# A minibinder against the toxin RelE

The target is RelE, the toxin of an addiction module from Gammaproteobacteria. Its binding site combines an exposed β-strand edge with a neighbouring helical surface, and a 64-residue minibinder lays three strands across it.

Target sequence: MKRNKVKLIAYAKIAFYIDEKNKDEILNFLKEKGKEKLQNILLRIKEKTATRNVYSSENYNDDIENVTAIKFKGKVFNNARIYCKDYYDNKLRIIVLSELLISKKQTKLTHKERNLINKVNDYDY

Starting binder sequence: MRKLKLTDVYANKTKNKKGETVIAFLFFIQINNRLIILTMTFKTKADGERFARRLRRKLKRLSQ

In silico complex, binder last:
């Protein structure tokens, strides 16, 4: 059992989760249109090649810690975002897909987006 | 852990950081009330599907 985990331990330097309460909404988005893009973004995160175009911090003030966004740019995706909690538990990096913004219509940060970021900031996993 | 289940598997052709064509798999694993996403790459889709079958059997065995 433990020897099978050697490859998983190297992989488990980053663990990806979905928020339990929001999982149906997030899974539905992925099934409809987002799954291929998510696959590529998660691979880039693992390979340390993700750019700010696809994955970046959302810490818009000093009170926000460890909130990031997976960005589904383009009109096909309505510039959707998944806000994540991205933190370390000991040496393990944990990224929780926490809240879905189904559509982003403006470049500047909106009240709705700040509210979602604040919610994720308050989540304790 | 008594609720262990491979709930969804998605596969997609992509390129790794070396520029090599690989098949990226997402495995969604239910562990009680948690959903874990495991991502792995394989040279072929068949390799990933074989891994998925082995993973499904192992999770079934562990959940008994």
């Amino acid at each position: 059992m433990k020897r099978n985990k050697v490859k998983l331990i190297a992989y488990a330097k980053i663990a990806f989760y979905i928020d339990e309460k929001n999982k149906d909404e997030i899974l539905n988005f992925l099934k409809e249109k987002g799954k291929e893009k998510l696959q590529n973004i998660l691979l880039r995160i693992k390979e340390k090649t993700a750019t700010r175009n696809v994955y970046s911090s959302e810490n818009y003030n000093d009170d926000i810690e460890n909130v990031t966004a997976i960005k589904f740019k383009g009109k096909v995706f309505n510039n959707a975002r998944i806000y994540c909690k991205d933190y370390y538990d000991n040496k393990l990096r944990i990224i929780v897909l926490s809240e879905l913004l189904i559509s982003k219509k403006q470049t500047k940060l909106t009240h709705k987006e700040r509210n979602l970021i604040n919610k994720v900031n308050d989540y304790d996993y | 852990m008594r609720k262990l289940k491979l709930t969804d598997v998605y596969a997609n052709k992509t390129k790794n950081k070396k520029g090599e064509t690989v098949i990226a798999f997402l495995f969604f694993i239910q562990i009680n009330n948690r959903l874990i996403i495991l991502t792995m790459t394989f040279k072929t889709k068949a390799d990933g599907e074989r891994f998925a079958r082995r993973l499904r059997r192992k999770l079934k065995r562990l959940s008994q």

All structures and effects described here are predictions from a structural model, plausible but untested by experiment. Each step makes a pair of mutations in the running best, which at first is the starting binder. Residues belong to the binder unless marked as the target's.

## The binder's sheet and the target's strand edge

Step 1, asparagine 33 to phenylalanine with leucine 38 to histidine, is expected to weaken binding greatly. In the starting binder, Asn33 sits in a loop against target Glu20, and Leu38, on the third strand, meets target Tyr11. The variant has no reliable placement on the target, so we can only infer that a greasy ring suits the glutamate poorly, or that histidine is a poor substitute for leucine.

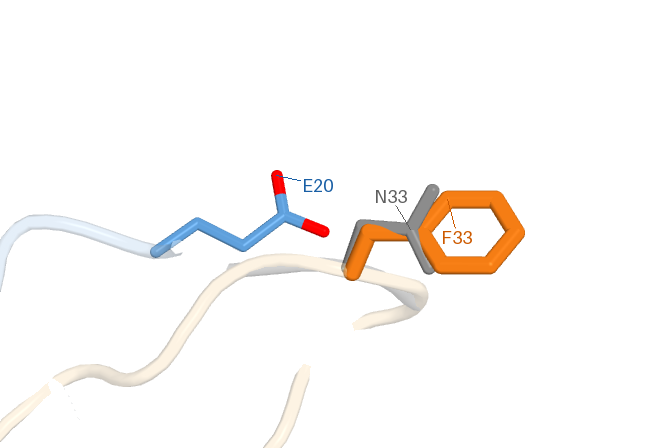
Asparagine 33 to phenylalanine, laid onto the earlier pose, with the old side chain gray, the new one orange and target Glu20 blue. In every panel, a dashed line is a polar contact in that particular model; the text counts only contacts that most of the models share.

In step 2, with aspartate 8 to glutamate and phenylalanine 28 to histidine, the predicted affinity declines sharply. Asp8 only grazes target Lys31, whereas Phe28, on the second strand, rests among target Ile18, Leu27 and Leu30. No dependable complex emerges. A polar ring in that hydrophobic patch seems the likelier cause, though the pair cannot be separated.

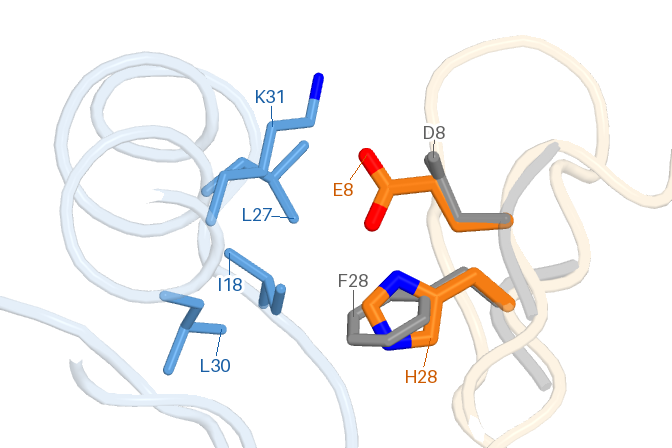
Phenylalanine 28 to histidine and aspartate 8 to glutamate, overlaid on the earlier pose with target Ile18, Leu27, Leu30 and Lys31.

The step 3 variant, alanine 24 to serine with leucine 35 to glutamate, is modelled to bind far less tightly than the running best. Ala24 has a backbone hydrogen bond to target Gln39. Leu35 pairs its backbone with target Ile18 and tucks its side chain against target Ile18 and Leu27. The variant's position is uncertain, plausibly because burying a carboxylate there is costly.

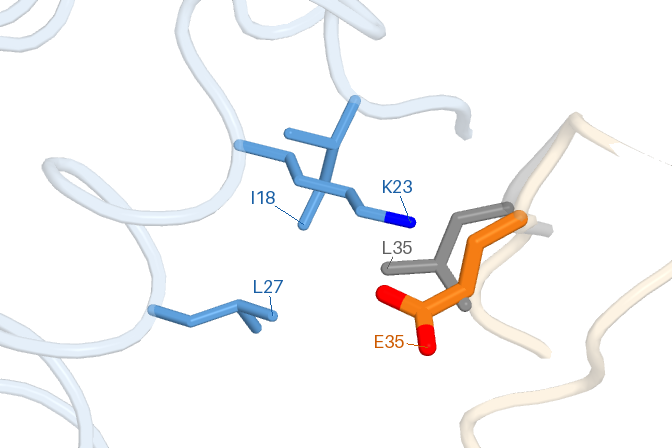
Leucine 35 to glutamate, overlaid on the earlier pose with target Ile18, Lys23 and Leu27.

Step 4, leucine 26 to glutamine with leucine 38 to threonine, is expected to weaken binding severely. The leucines lie against target Gln39 and Tyr11 respectively, and both replacements are more polar. Lost hydrophobic surface is a reasonable guess, but there is no trustworthy bound structure to check it against.

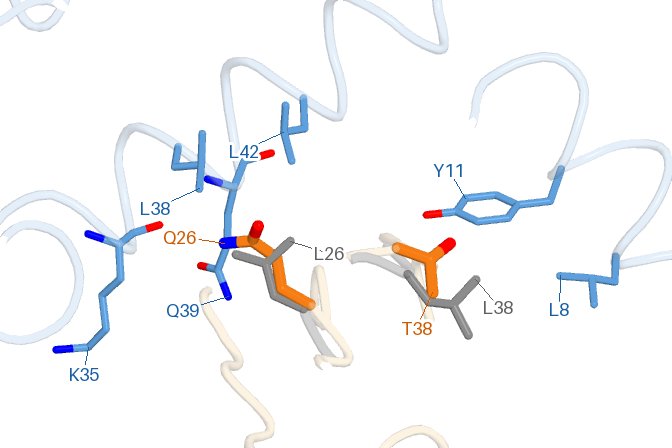
Leucine 26 to glutamine and leucine 38 to threonine, overlaid on the earlier pose near target Tyr11, Leu38, Gln39 and Leu42.

For step 5, leucine 26 to methionine with isoleucine 37 to alanine, the computed affinity drops steeply, and the starting binder remains the running best. Leu26 meets target Gln39, while Ile37 pairs backbones with target Phe16 and covers target Phe16 and Ile18. The variant finds no convincing placement. Alanine could still make the backbone bond, but would probably leave a hollow beside it.

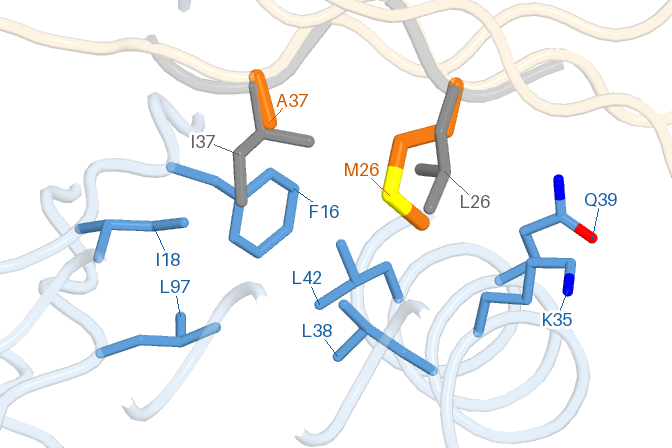
Isoleucine 37 to alanine and leucine 26 to methionine, overlaid on the earlier pose near target Phe16, Ile18 and Gln39.

The step 6 variant, isoleucine 36 to lysine with threonine 39 to isoleucine, is predicted to bind more tightly than the running best, and both mutations are carried forward. Thr39 leans on target Lys46 and makes a backbone hydrogen bond to it. Ile39 keeps that bond and reaches target Phe16, Gln39, Leu42 and Leu43. Position 36 stays against target Tyr17, and Asn33 loses touch with target Glu20. The gain probably comes from trading a hydroxyl for hydrocarbon that fills the space between the target's strand and helix, although Lys36 may contribute.

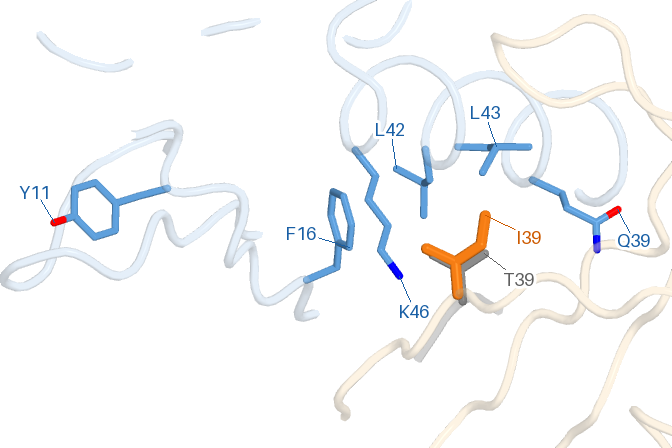
Threonine 39 to isoleucine, with target Phe16, Gln39, Leu42, Leu43 and Lys46.

Step 7, leucine 26 to isoleucine with lysine 36 to valine, is expected to weaken binding and is set aside. Position 26 still meets target Gln39, and position 36 still meets target Tyr17. β-branched residues generally suit strands, and these unchanged contacts do not explain the loss.

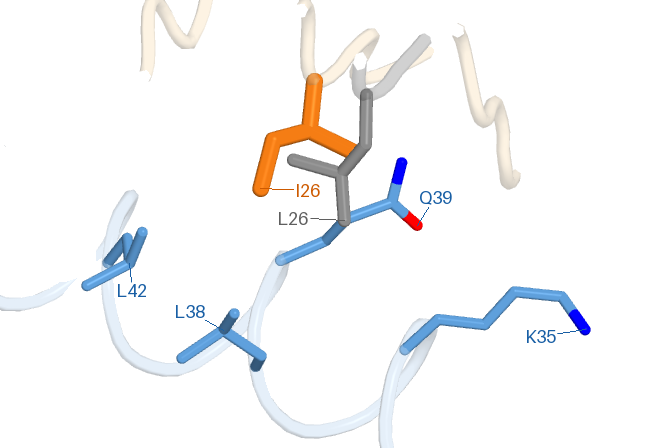
Leucine 26 to isoleucine, with target Lys35, Leu38, Gln39 and Leu42.

## The helical face and the contact with target Tyr17

With asparagine 16 to leucine and lysine 36 to alanine in step 8, the predicted affinity improves, and this variant becomes the running best. Asn16, at the end of the first strand, only brushes target Glu47, whereas Leu16 settles against target Leu43, a natural hydrophobic partner. Ala36 still reaches target Tyr17. Elsewhere, Asp8 gains a salt bridge to target Lys35 and Tyr10 spreads onto target Glu36 and Gln39, while Phe28 draws away from target Ile18 and Leu30. The leucine pairing is an attractive explanation, but either mutation could be responsible.

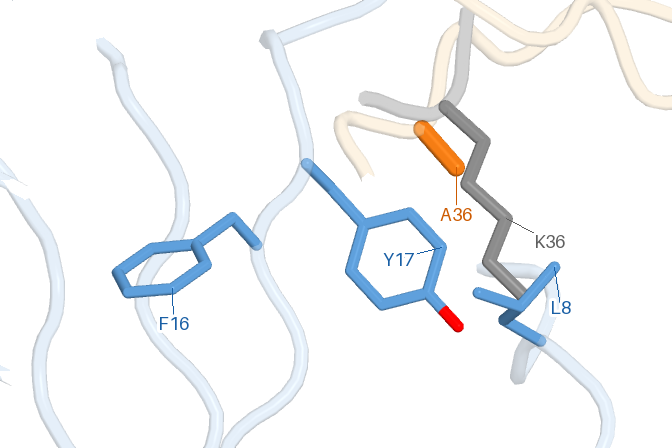
Lysine 36 to alanine, with target Leu8, Phe16 and Tyr17.

The step 9 variant, leucine 16 to serine with lysine 17 to glutamate, is modelled to bind much less tightly than the running best. Serine gives up the contact with target Leu43. In the adjoining loop, where Lys17 rests on target Thr49, Glu17 brings a negative charge close to target Glu47. The recent gains at Asp8 and Tyr10 also vanish, although Phe28 recovers its contacts. Lost packing and charge repulsion may both be at work.

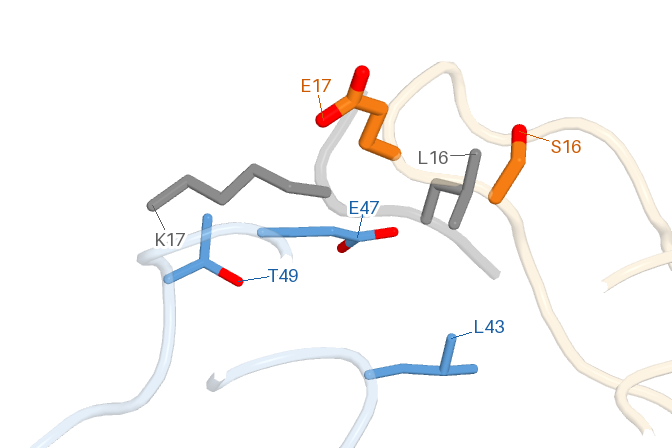
Lysine 17 to glutamate and leucine 16 to serine, with target Leu43, Glu47 and Thr49.

Step 10, aspartate 8 to serine with tyrosine 10 to phenylalanine, is expected to leave binding about as it is, so the running best stands. Ser8 loses the salt bridge to target Lys35, while Phe10 covers target Lys35, Glu36 and Gln39 just as tyrosine does. Unless the effects cancel, neither the salt bridge nor the tyrosine hydroxyl appears to be worth much.

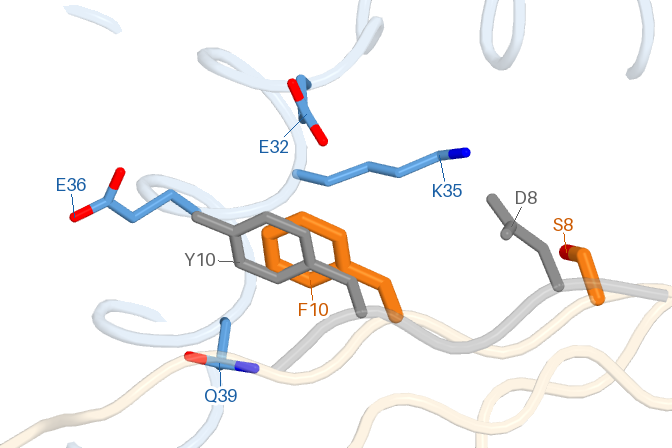
Tyrosine 10 to phenylalanine and aspartate 8 to serine, with target Glu32, Lys35, Glu36 and Gln39.

For step 11, alanine 36 to leucine with threonine 41 to isoleucine, the computed affinity declines. Leu36 stays on target Tyr17, and Ile41 engages target Ile9 and Leu43, where threonine only skims the latter. However, Ile39 loses its backbone hydrogen bond to target Lys46, and Ile31 and Arg34 lose their packing against target Val6 and Asn4. The added bulk may shift the sheet at a cost that outweighs the local gain.

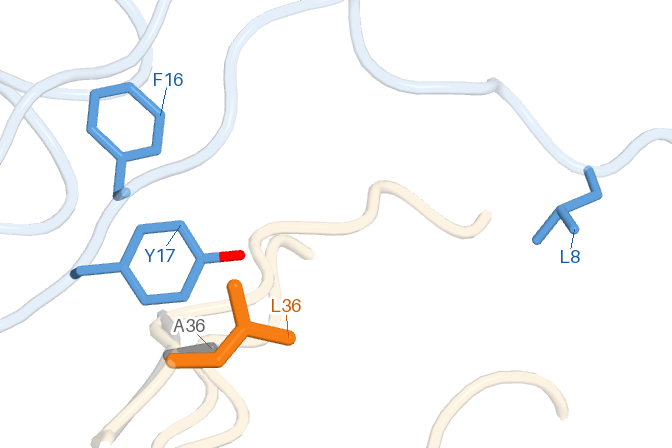
Alanine 36 to leucine, with target Leu8, Phe16 and Tyr17.

## The middle of the sheet

The step 12 variant, isoleucine 37 to phenylalanine with leucine 38 to methionine, is predicted to bind far less tightly than the running best. Before the change, Ile37 bonds to the backbone of target Phe16 and rests against target Ile18, while Leu38 has no lasting partner on the target. The variant's bound arrangement is unreliable. Taken with the alanine of step 5, this suggests that position 37 needs a side chain of intermediate size.

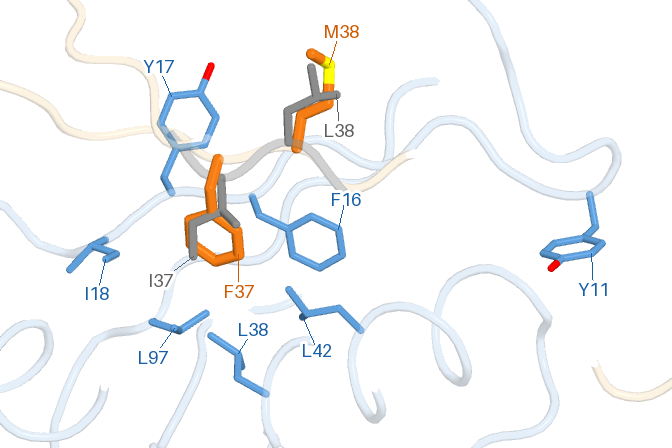
Isoleucine 37 to phenylalanine and leucine 38 to methionine, with target Tyr11, Phe16, Tyr17 and Ile18.

Step 13, alanine 24 to tyrosine with phenylalanine 25 to threonine, is expected to weaken binding greatly. Ala24 sits close against target Gln39 and makes a backbone hydrogen bond to it, whereas Phe25 hardly reaches it. With no credible complex to inspect, we can only suppose that tyrosine crowds the target's helix, or that removing Phe25 unsettles the binder's own fold.

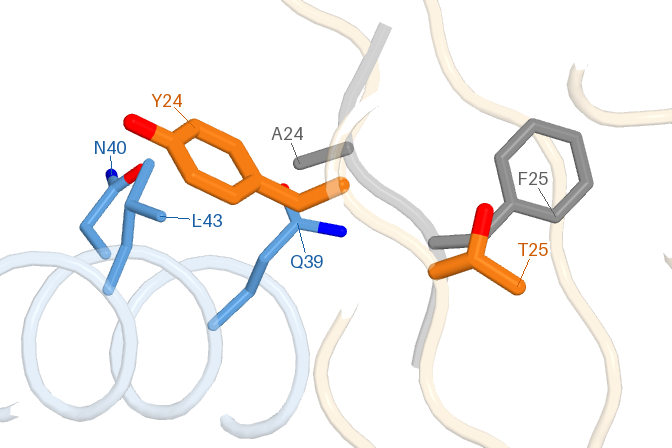
Alanine 24 to tyrosine and phenylalanine 25 to threonine, overlaid on the earlier pose with target Gln39, Asn40 and Leu43.

## The first strand across the target's helix

In step 14, with tyrosine 10 to isoleucine and leucine 35 to phenylalanine, the predicted affinity falls sharply. Ile10 still touches target Lys35 and has a backbone hydrogen bond to target Gln39, but lacks the ring's packing over target Glu36 and Gln39. Phe35 preserves the strand pairing with target Ile18 yet loses target Leu27, and Leu16 comes away from target Leu43. Both replacements are hydrophobic, so shape may be the difficulty.

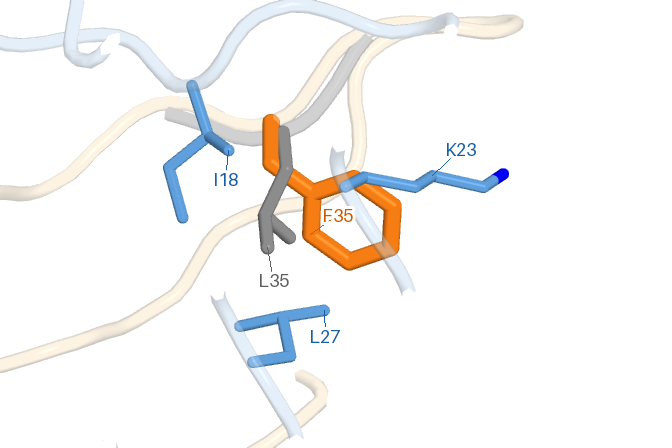
Leucine 35 to phenylalanine, with target Ile18, Lys23 and Leu27.

The step 15 variant, tyrosine 10 to serine with leucine 38 to isoleucine, is modelled to bind less tightly than the running best. Ser10 makes only glancing contact with target Lys35 and Gln39, position 38 has no persistent target contact in either form, and Ile39 slips off target Phe16. Losing the ring's broad surface is the simplest reading.

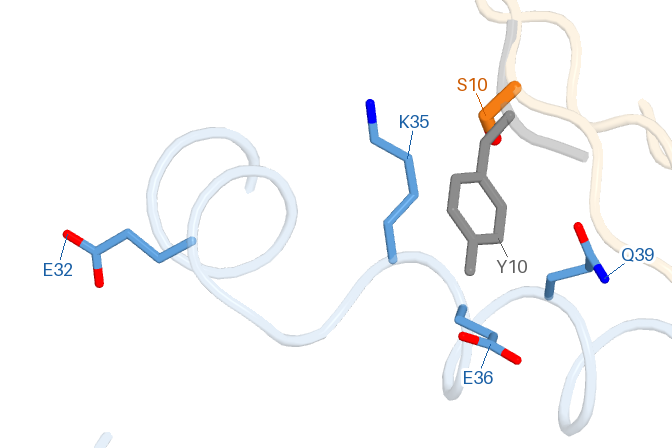
Tyrosine 10 to serine, with target Glu32, Lys35, Glu36 and Gln39.

For step 16, tyrosine 10 to arginine with lysine 17 to histidine, the computed affinity declines steeply. Arg10 puts a positive charge beside target Lys35 and no longer covers target Glu36 and Gln39, while His17 keeps the contact with target Thr49. Repulsion and lost packing at position 10 are likely causes, though removing the lysine's charge near target Glu47 may also matter.

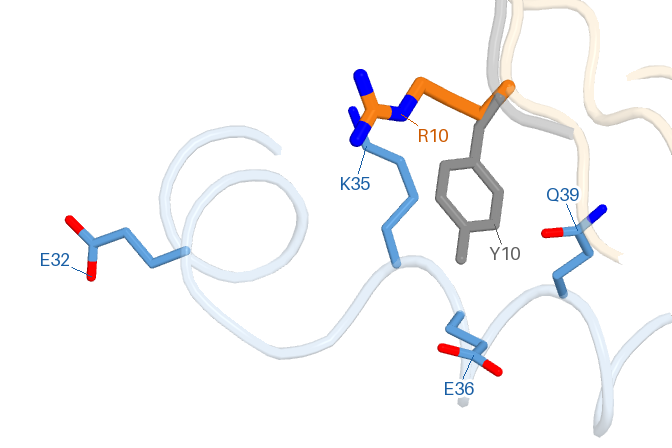
Tyrosine 10 to arginine, with target Glu32, Lys35, Glu36 and Gln39.

## The whole interface

The best design overall is the step 8 variant, which carries Leu16, Ala36 and Ile39. It is predicted to bind far better than the starting binder, and its interface is modelled with confidence.

Final binder sequence: MRKLKLTDVYANKTKLKKGETVIAFLFFIQINNRLAILIMTFKTKADGERFARRLRRKLKRLSQ

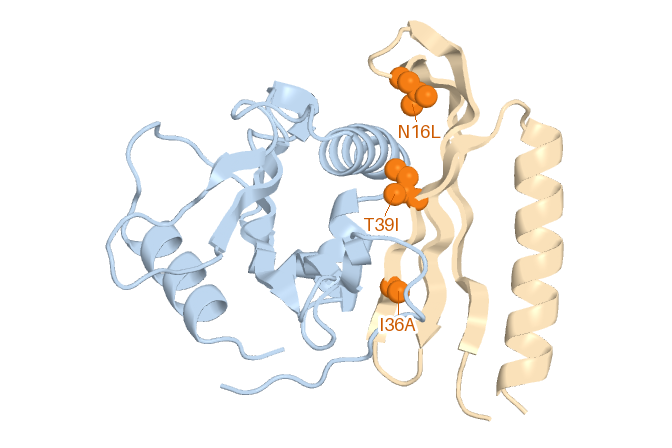
The final complex, with the target pale blue, the binder pale orange and the side chains that differ from the start as orange spheres.

The predictions favor a binder that pairs a strand with target Phe16 and Ile18 and covers the adjacent helical surface with closely fitted, mostly hydrophobic side chains. Because the mutations come in pairs, each individual preference is an inference. Along the paired strand, the favored residues are medium-sized aliphatics: Leu35, Ile37, and Ile39 reaching toward target Leu42 and Leu43. Alanine suffices at position 36. On the second strand, the predictions favor a small Ala24 and an aliphatic Leu26 beside target Gln39, with Phe28 against target Leu27. On the first, they favor tyrosine or phenylalanine at position 10 and leucine at position 16, while the Asp8 salt bridge looks dispensable.

They disfavor polar or charged side chains in the hydrophobic patch around target Ile18 and Leu27, aromatic bulk at positions 24, 35 and 37, and very small side chains at positions 10 and 37. They also argue against a positive charge beside target Lys35 or a negative one beside target Glu47.